Biochemist: The target is an Lsr2 family protein from Gordonia, possibly just one domain of it: MSRIQTVTVVDDLDGRELDPEEAHTVAWTWLGVDYELDVSPANLDKIEEGKVTVAKLLVASTRVGGRRQVRGSSKRSGASKGSSSQNAQIREWALSNGFEVSPRGRIARDVVEAYEAAN

The starting design is a 92-residue minibinder: MKPMIRFRYQRSKEEIERFFRRIRRLAREYGFTALEEKEFMASFRLGNVVNLFVYAKPDGELVLMRQIFAEDEEENQRLARIVKSVFERALQ

Computed backbone of the complex, before any changes:
Amino acid sequence: MSRIQTVTVVDDLDGRELDPEEAHTVAWTWLGVDYELDVSPANLDKIEEGKVTVAKLLVASTRVGGRRQVRGSSKRSGASKGSSSQNAQIREWALSNGFEVSPRGRIARDVVEAYEAAN
Amino acid sequence: MKPMIRFRYQRSKEEIERFFRRIRRLAREYGFTALEEKEFMASFRLGNVVNLFVYAKPDGELVLMRQIFAEDEEENQRLARIVKSVFERALQ
Repeated sequence: MSRIQTVTVVDDLDGRELDPEEAHTVAWTWLGVDYELDVSPANLDKIEEGKVTVAKLLVASTRVGGRRQVRGSSKRSGASKGSSSQNAQIREWALSNGFEVSPRGRIARDVVEAYEAAN
Repeated sequence: MKPMIRFRYQRSKEEIERFFRRIRRLAREYGFTALEEKEFMASFRLGNVVNLFVYAKPDGELVLMRQIFAEDEEENQRLARIVKSVFERALQ
């Protein structure tokens, strides 16, 4: 008799069980902070159609990668995203490509990745 | 500041090349202006209300980003449906 392990994923918007093969991870950024959540295909459609408010997304999401107050964490590479002059260069590029970016503070990871893909 | 949402896919090189051919045509068809176009990256803008940024990584990850600057929820949903159509058709 073989052992079968079942993995269950939960839709973060409504708490329903999902088949892991159907679950979608949506990533998003707001005010310089990265988030993600797992959703069903039906709830993915709602997000794609703009039917899920920022407030609902925040409640359902897990903050990812953007920890500034962690002491002695292995997340050190995520906290050092380049020099001050490179950050200014990335912001200038982002603005010219139509991104809304904060004039100060951390640059969203997906903006940095986009900059690196373009340059 | 409006949220930036990204959708991620794992695709073969051939699928990524097809996506970039299609997204350039489809964005124009839907009225977007191209801001920058490269082999594995493109950015588009619809007036002052939608930004799209799409890129592929060497490991085959295709990333589709959008940011919508709508004044109200009904307009936000209308613009979101336009973006959904562009992305879905480009991914086919």

Where do they meet?

Structural biologist: The binder's first strand pairs with the target's backbone at Ala27 and Thr29. Its sheet covers target Trp93, Asn97, Phe99 and Ala114, while its second helix lies against the target's acidic Asp45, Glu48 and Glu49. Every structure, gain, loss and neutral effect here is computed, not measured.

Biochemist: Is E36L something I'd regret ordering, binding-wise?

Structural biologist: Not really; predicted binding is about the same. Binder Glu36, on strand 2, only grazes target Trp93, Asn97 and Ala118, and leucine just brushes Asn97, so little seems at stake. The starting design remains the running best.

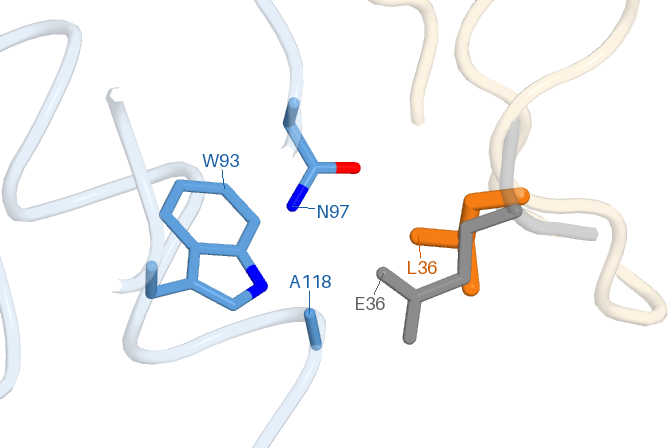
E36L near target Trp93, Asn97 and Ala118, with the old side chain gray, the new one orange and target residues blue. Dashes in these pictures mark polar contacts in a single prediction; the discussion ignores those that don't recur across predictions.

Biochemist: Is binding gained or reduced with A80R?

Structural biologist: Sharply reduced, in the prediction. Binder Ala80, on helix 2, rests against target Glu49. Arginine might seem to suit an acidic neighbour, but the variant has no reliable placement, perhaps for lack of room. Alanine stays.

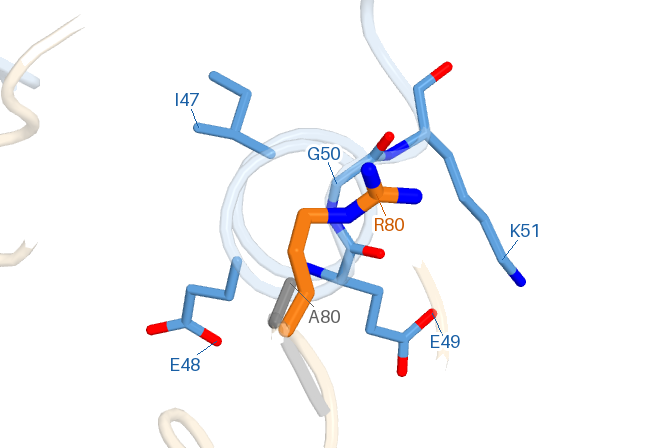
A80R laid onto the earlier design's pose, beside target Ile47 through Lys51.

Biochemist: Would the variant with F7W, R8W and R66H bind less well than the running best?

Structural biologist: Yes, it's predicted to bind far less well, so it is dropped. On binder strand 1, Phe7 lies against target Leu44 and Glu48, and Arg8 skims target Glu113. Binder Arg66, on strand 5, hydrogen-bonds to the backbone of target Ile47 and Glu48. Bulky tryptophans or the shorter histidine could disrupt this, but the modelled arrangement is uncertain and no mutation can be singled out.

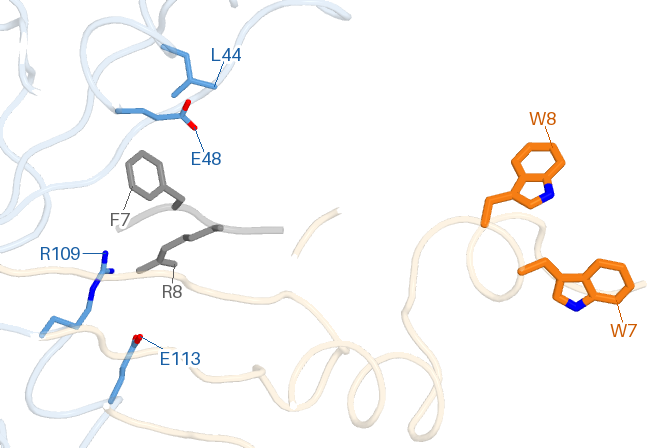
F7W and R8W laid onto the earlier design's pose, with target Leu44, Glu48, Arg109 and Glu113.

Biochemist: Is the F53M variant predicted to bind more strongly?

Structural biologist: Yes, much more strongly, and it becomes the running best. Binder Phe53, on strand 4, contacts target Trp93, Phe99 and Ala114. Methionine keeps these and adds target Asn97. Nearby, binder Glu36 gains a hydrogen bond to that asparagine and binder Met41 reaches target Trp93, though some other contacts lapse. A flexible chain probably fits this patch better than a rigid ring.

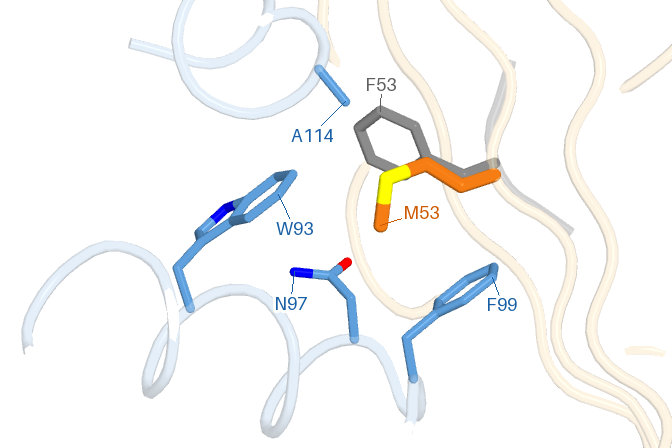
F53M among target Trp93, Asn97, Phe99 and Ala114.

Biochemist: Categorise P3Y: affinity-enhancing, affinity-reducing or affinity-neutral.

Structural biologist: Affinity-reducing, as computed. Binder Pro3, in the opening loop, sits against target Trp28, Trp30 and Val54. Tyrosine also reaches target Leu57, but binder Met1 loses its backbone hydrogen bond to target Trp30. Proline may hold the loop in a useful shape, and it is kept.

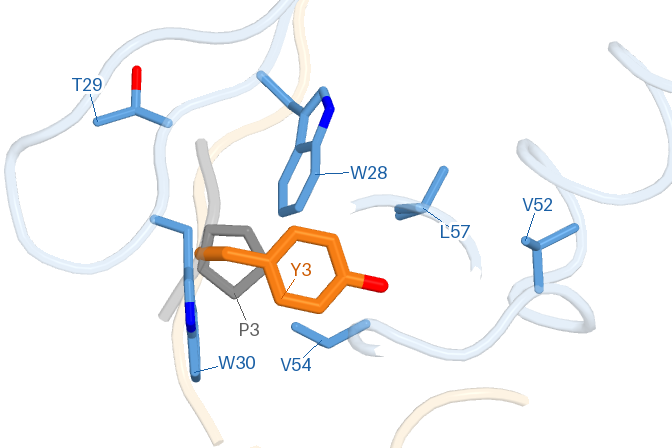
P3Y beside target Trp28, Trp30, Val54 and Leu57.

Biochemist: What's your best estimate: does M53Y strengthen, weaken or preserve binding?

Structural biologist: It weakens it greatly, by this estimate. Tyrosine hydrogen-bonds to the backbone of target Asn97, Gly98 and Phe99, but gives up methionine's contacts with target Trp93 and Ala114. The polar bonds apparently cannot repay the lost nonpolar fit. Methionine stays.

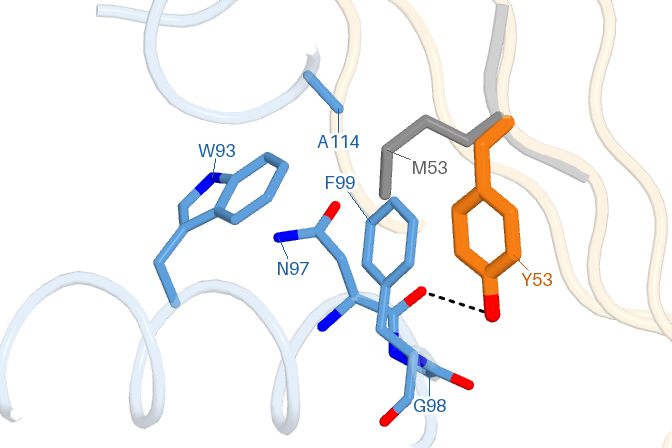
M53Y with target Trp93, Asn97, Gly98, Phe99 and Ala114.

Biochemist: Would I regret ordering R81E?

Structural biologist: Probably; predicted binding gets worse. Binder Arg81, on helix 2, leans on target Glu49. Glutamate keeps that contact but puts negative charges together, which likely explains the loss. Arginine is retained.

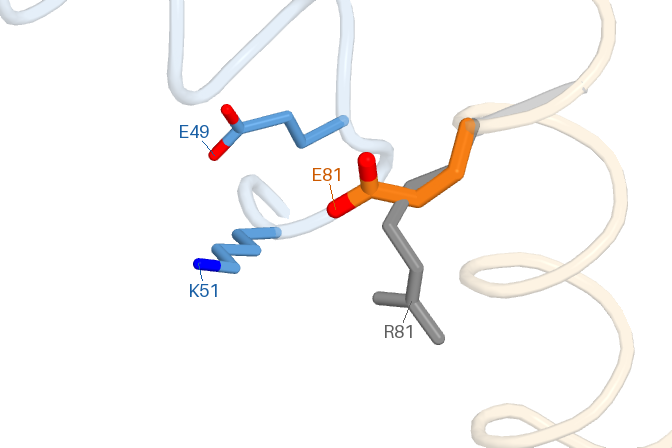
R81E near target Glu49 and Lys51.

Biochemist: Is binding gained or reduced with R6A, M41A and R66Y together?

Structural biologist: Heavily reduced, by prediction, so none is kept. At binder position 6, on strand 1, alanine preserves the backbone pairing but loses arginine's side-chain contacts, including salt bridges to target Asp34 and Asp110. Binder Ala41, on strand 3, no longer reaches target Trp93, and binder Tyr66 loses the hydrogen bonds to target Ile47 and Glu48. This step cannot separate their costs.

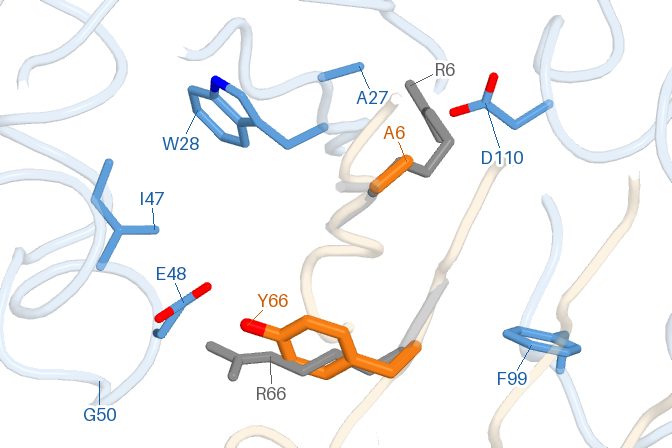
R6A and R66Y with target Ala27, Trp28, Ile47, Glu48 and Asp110.

Biochemist: Would a variant with M4L, S43T and N51Y bind less well than the running best?

Structural biologist: Yes, far less well, as modelled, so it is set aside. Binder Leu4, on strand 1, keeps the backbone pairing and touches target Phe99, but lacks methionine's packing against target Thr29 and Val111. Binder Thr43, on strand 3, bonds to target Asn97 as serine does. Binder Tyr51, on strand 4, touches that residue but loses asparagine's hydrogen bond to its backbone. Any of the mutations could contribute.

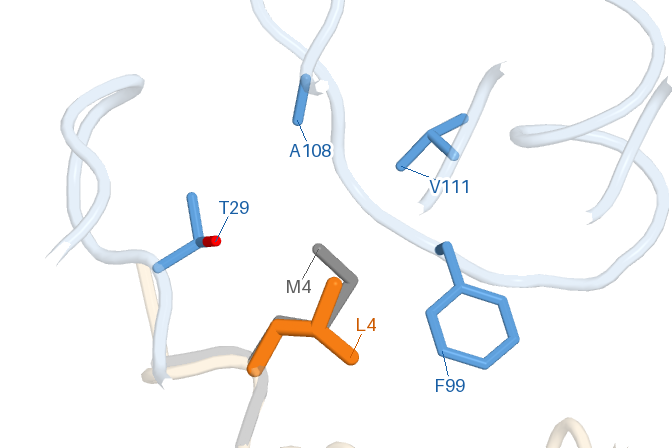
M4L beside target Thr29, Phe99, Ala108 and Val111.

Biochemist: Is the R6V variant predicted to bind more strongly?

Structural biologist: Yes, it appears to, and it becomes the running best. Valine gives up the salt bridges to target Asp34 and Asp110, yet keeps the backbone bond to target Ala27 and, unlike alanine, still nestles against Ala27 and Asp110. Binder Lys38 also regains a hydrogen bond to target Ala118. Branched valine favors strands, so it may steady the paired edge.

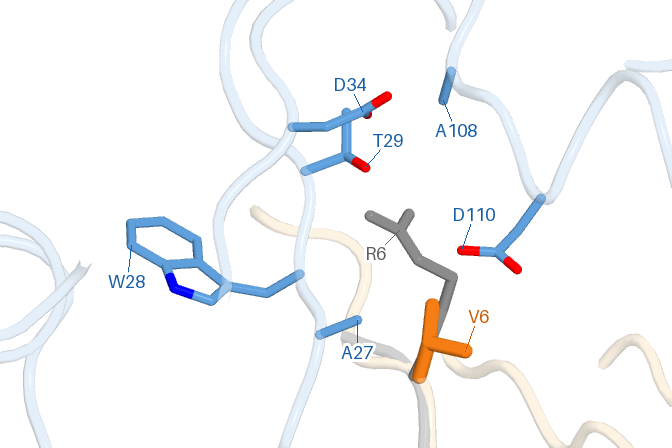
R6V with target Ala27, Trp28, Thr29, Asp34 and Asp110.

Biochemist: How would you categorise A80M: affinity-enhancing, reducing or neutral?

Structural biologist: Strongly affinity-reducing, in the prediction. Methionine keeps alanine's contact with target Glu49 and adds target Gly50, so the contacts alone don't explain it. Since arginine also fares badly here, I infer that the helix needs a small residue to sit close. Alanine stays.

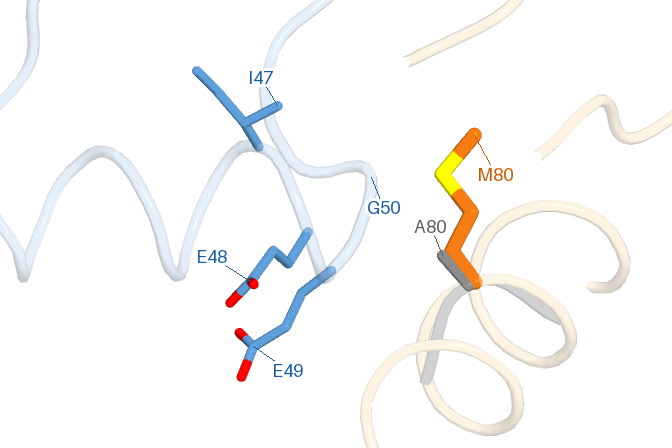
A80M against target Ile47, Glu48, Glu49 and Gly50.

Biochemist: By your best estimate, do K2I, M53I and Q77E together strengthen, weaken or preserve binding?

Structural biologist: They weaken it, by this estimate, and are not carried forward. In the binder's loop, Ile2 makes a backbone hydrogen bond to target Glu100, which lysine only skims. Binder Ile53 loses target Asn97 and Ala114, while binder Glu77, on helix 2, keeps target Lys51 but loses Gly50. Position 53 is a plausible cause, though it isn't isolated here.

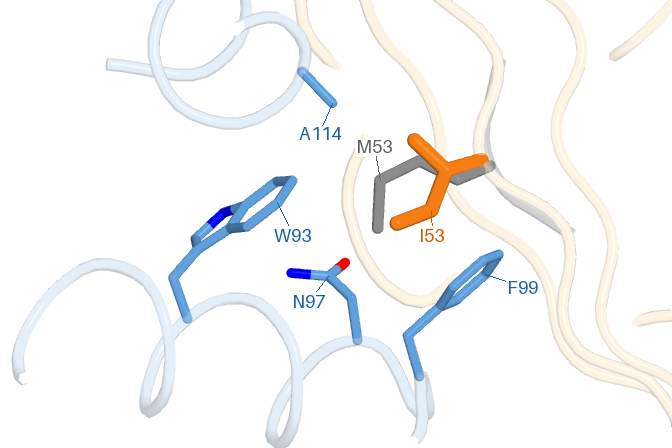
M53I among target Trp93, Asn97, Phe99 and Ala114.

Biochemist: Is the combination of E36F, S43L and A80R an order I'd regret?

Structural biologist: Probably; expected binding is far worse, and the running best stands. Binder Glu36 now hydrogen-bonds to target Trp93 and Asn97, and binder Ser43 to the same asparagine. Nonpolar side chains cannot do that, though no dependable pose emerges to inspect. A80R, damaging alone earlier, might be enough to explain the result.

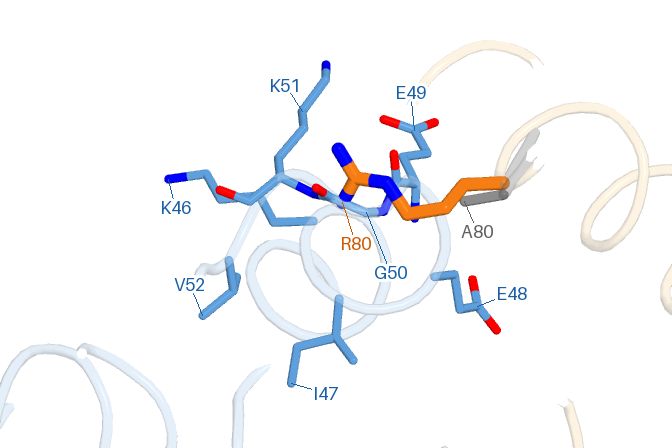
A80R laid onto the earlier design's pose, alongside target Lys46 through Val52.

Biochemist: Is binding gained or reduced with K2H?

Structural biologist: Neither; it's computed to be about unchanged. Binder Lys2 lightly touches target Thr29, Trp30 and Glu100, whereas histidine lies against Glu100 and bonds to it through both backbone and side chain. Such bonds near a chain end may merely replace bonds to water. Lysine stays.

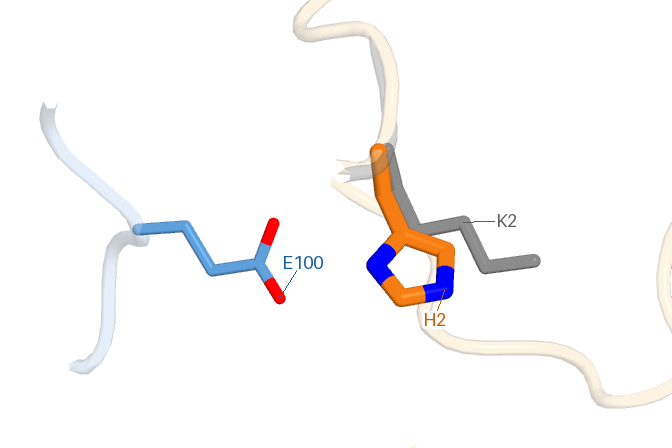
K2H beside target Glu100.

Biochemist: Would the variant with M1S, L52I and E88R bind less well than the running best?

Structural biologist: No, it's predicted to bind better, and it takes over as the running best. Binder Ser1 keeps the backbone bond to target Trp30, trading methionine's packing for a hydrogen bond to target Glu100. Binder position 52, on strand 4, hardly meets target Phe99 either way. On helix 2, binder Arg88 turns a like-charge pairing with target Glu48 into a salt bridge. That is attractive chemistry, but the credit belongs to the set.

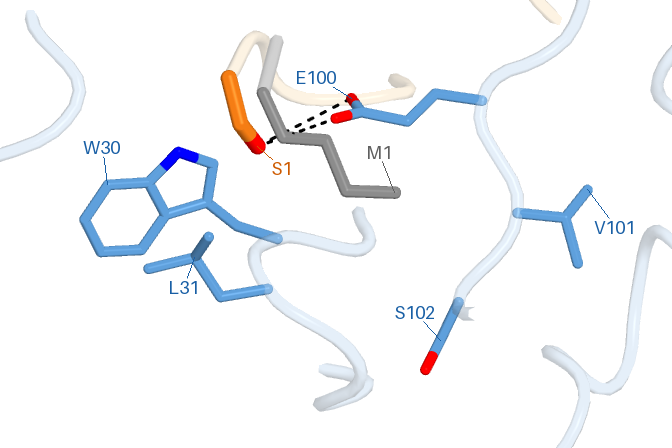
M1S with target Trp30, Leu31, Glu100, Val101 and Ser102.

Biochemist: Is the M65E variant predicted to bind more strongly?

Structural biologist: No, it appears to bind more weakly. Binder Met65, on strand 5, lies against target Phe99 and Asp110. Glutamate finds no lasting contact, and the binder shifts. A negative charge probably suits neither the aromatic ring nor the acid, so methionine remains.

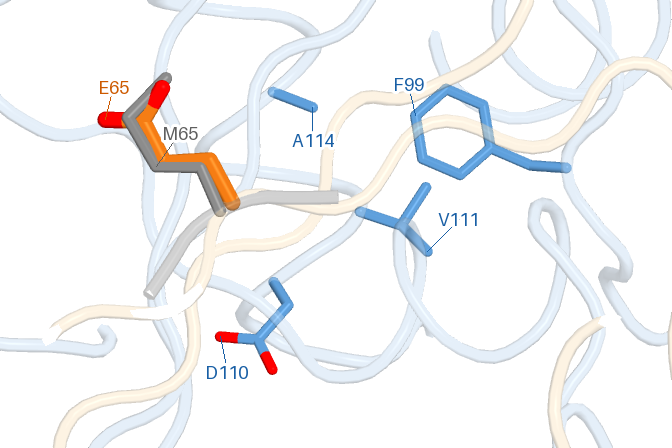
M65E near target Phe99, Asp110, Val111 and Ala114.

Biochemist: Categorise I5F: affinity-enhancing, affinity-reducing or affinity-neutral.

Structural biologist: Roughly affinity-neutral, as modelled. Binder Ile5, on strand 1, touches target Ile47, and phenylalanine extends to target Trp28 and Leu57 as well. The contacts don't show why that brings no benefit. Isoleucine is kept.

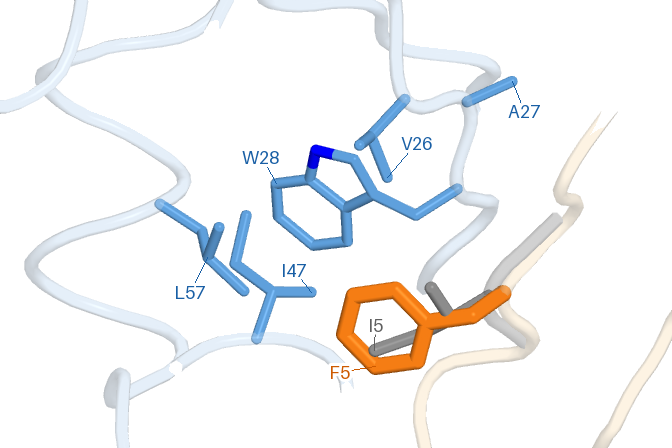
I5F with target Val26, Ala27, Trp28, Ile47 and Leu57.

Biochemist: Which design ranks best overall?

Structural biologist: The one carrying M1S, R6V, L52I, F53M and E88R. It has a confidently modelled interface and is predicted to bind far better than the start: SKPMIVFRYQRSKEEIERFFRRIRRLAREYGFTALEEKEFMASFRLGNVVNIMVYAKPDGELVLMRQIFAEDEEENQRLARIVKSVFRRALQ

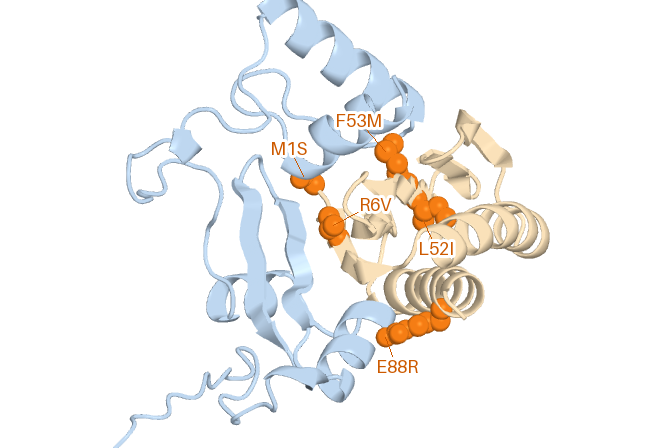
The whole final complex, with the target pale blue, the binder pale orange and side chains that differ from the start as orange spheres.

Biochemist: So what does this target want from a binder?

Structural biologist: The predictions favor a strand paired with target Ala27 and Thr29, with valine over arginine at binder position 6 and proline over tyrosine at 3. Over the target's Trp93 and Phe99 patch, they favor flexible, nonpolar methionine at binder positions 53 and 65, and disfavor aromatic rings at 53 or glutamate at 65.

Facing the target's acidic stretch, they favor small alanine at binder position 80, where both long replacements cost heavily, and arginine over glutamate at 81. Binder Lys84 and Arg88 fit that preference for positive charge, though neither is tested alone. Binder Met4, Phe7 and Met41 supply further packing, and Ser43, Asn51 and Arg66 supply hydrogen bonds; keeping them looks prudent, but that evidence comes only from combined mutations. Extra contacts at binder positions 2 and 5 bring no predicted gain, so fit and charge seem better guides than added contact alone.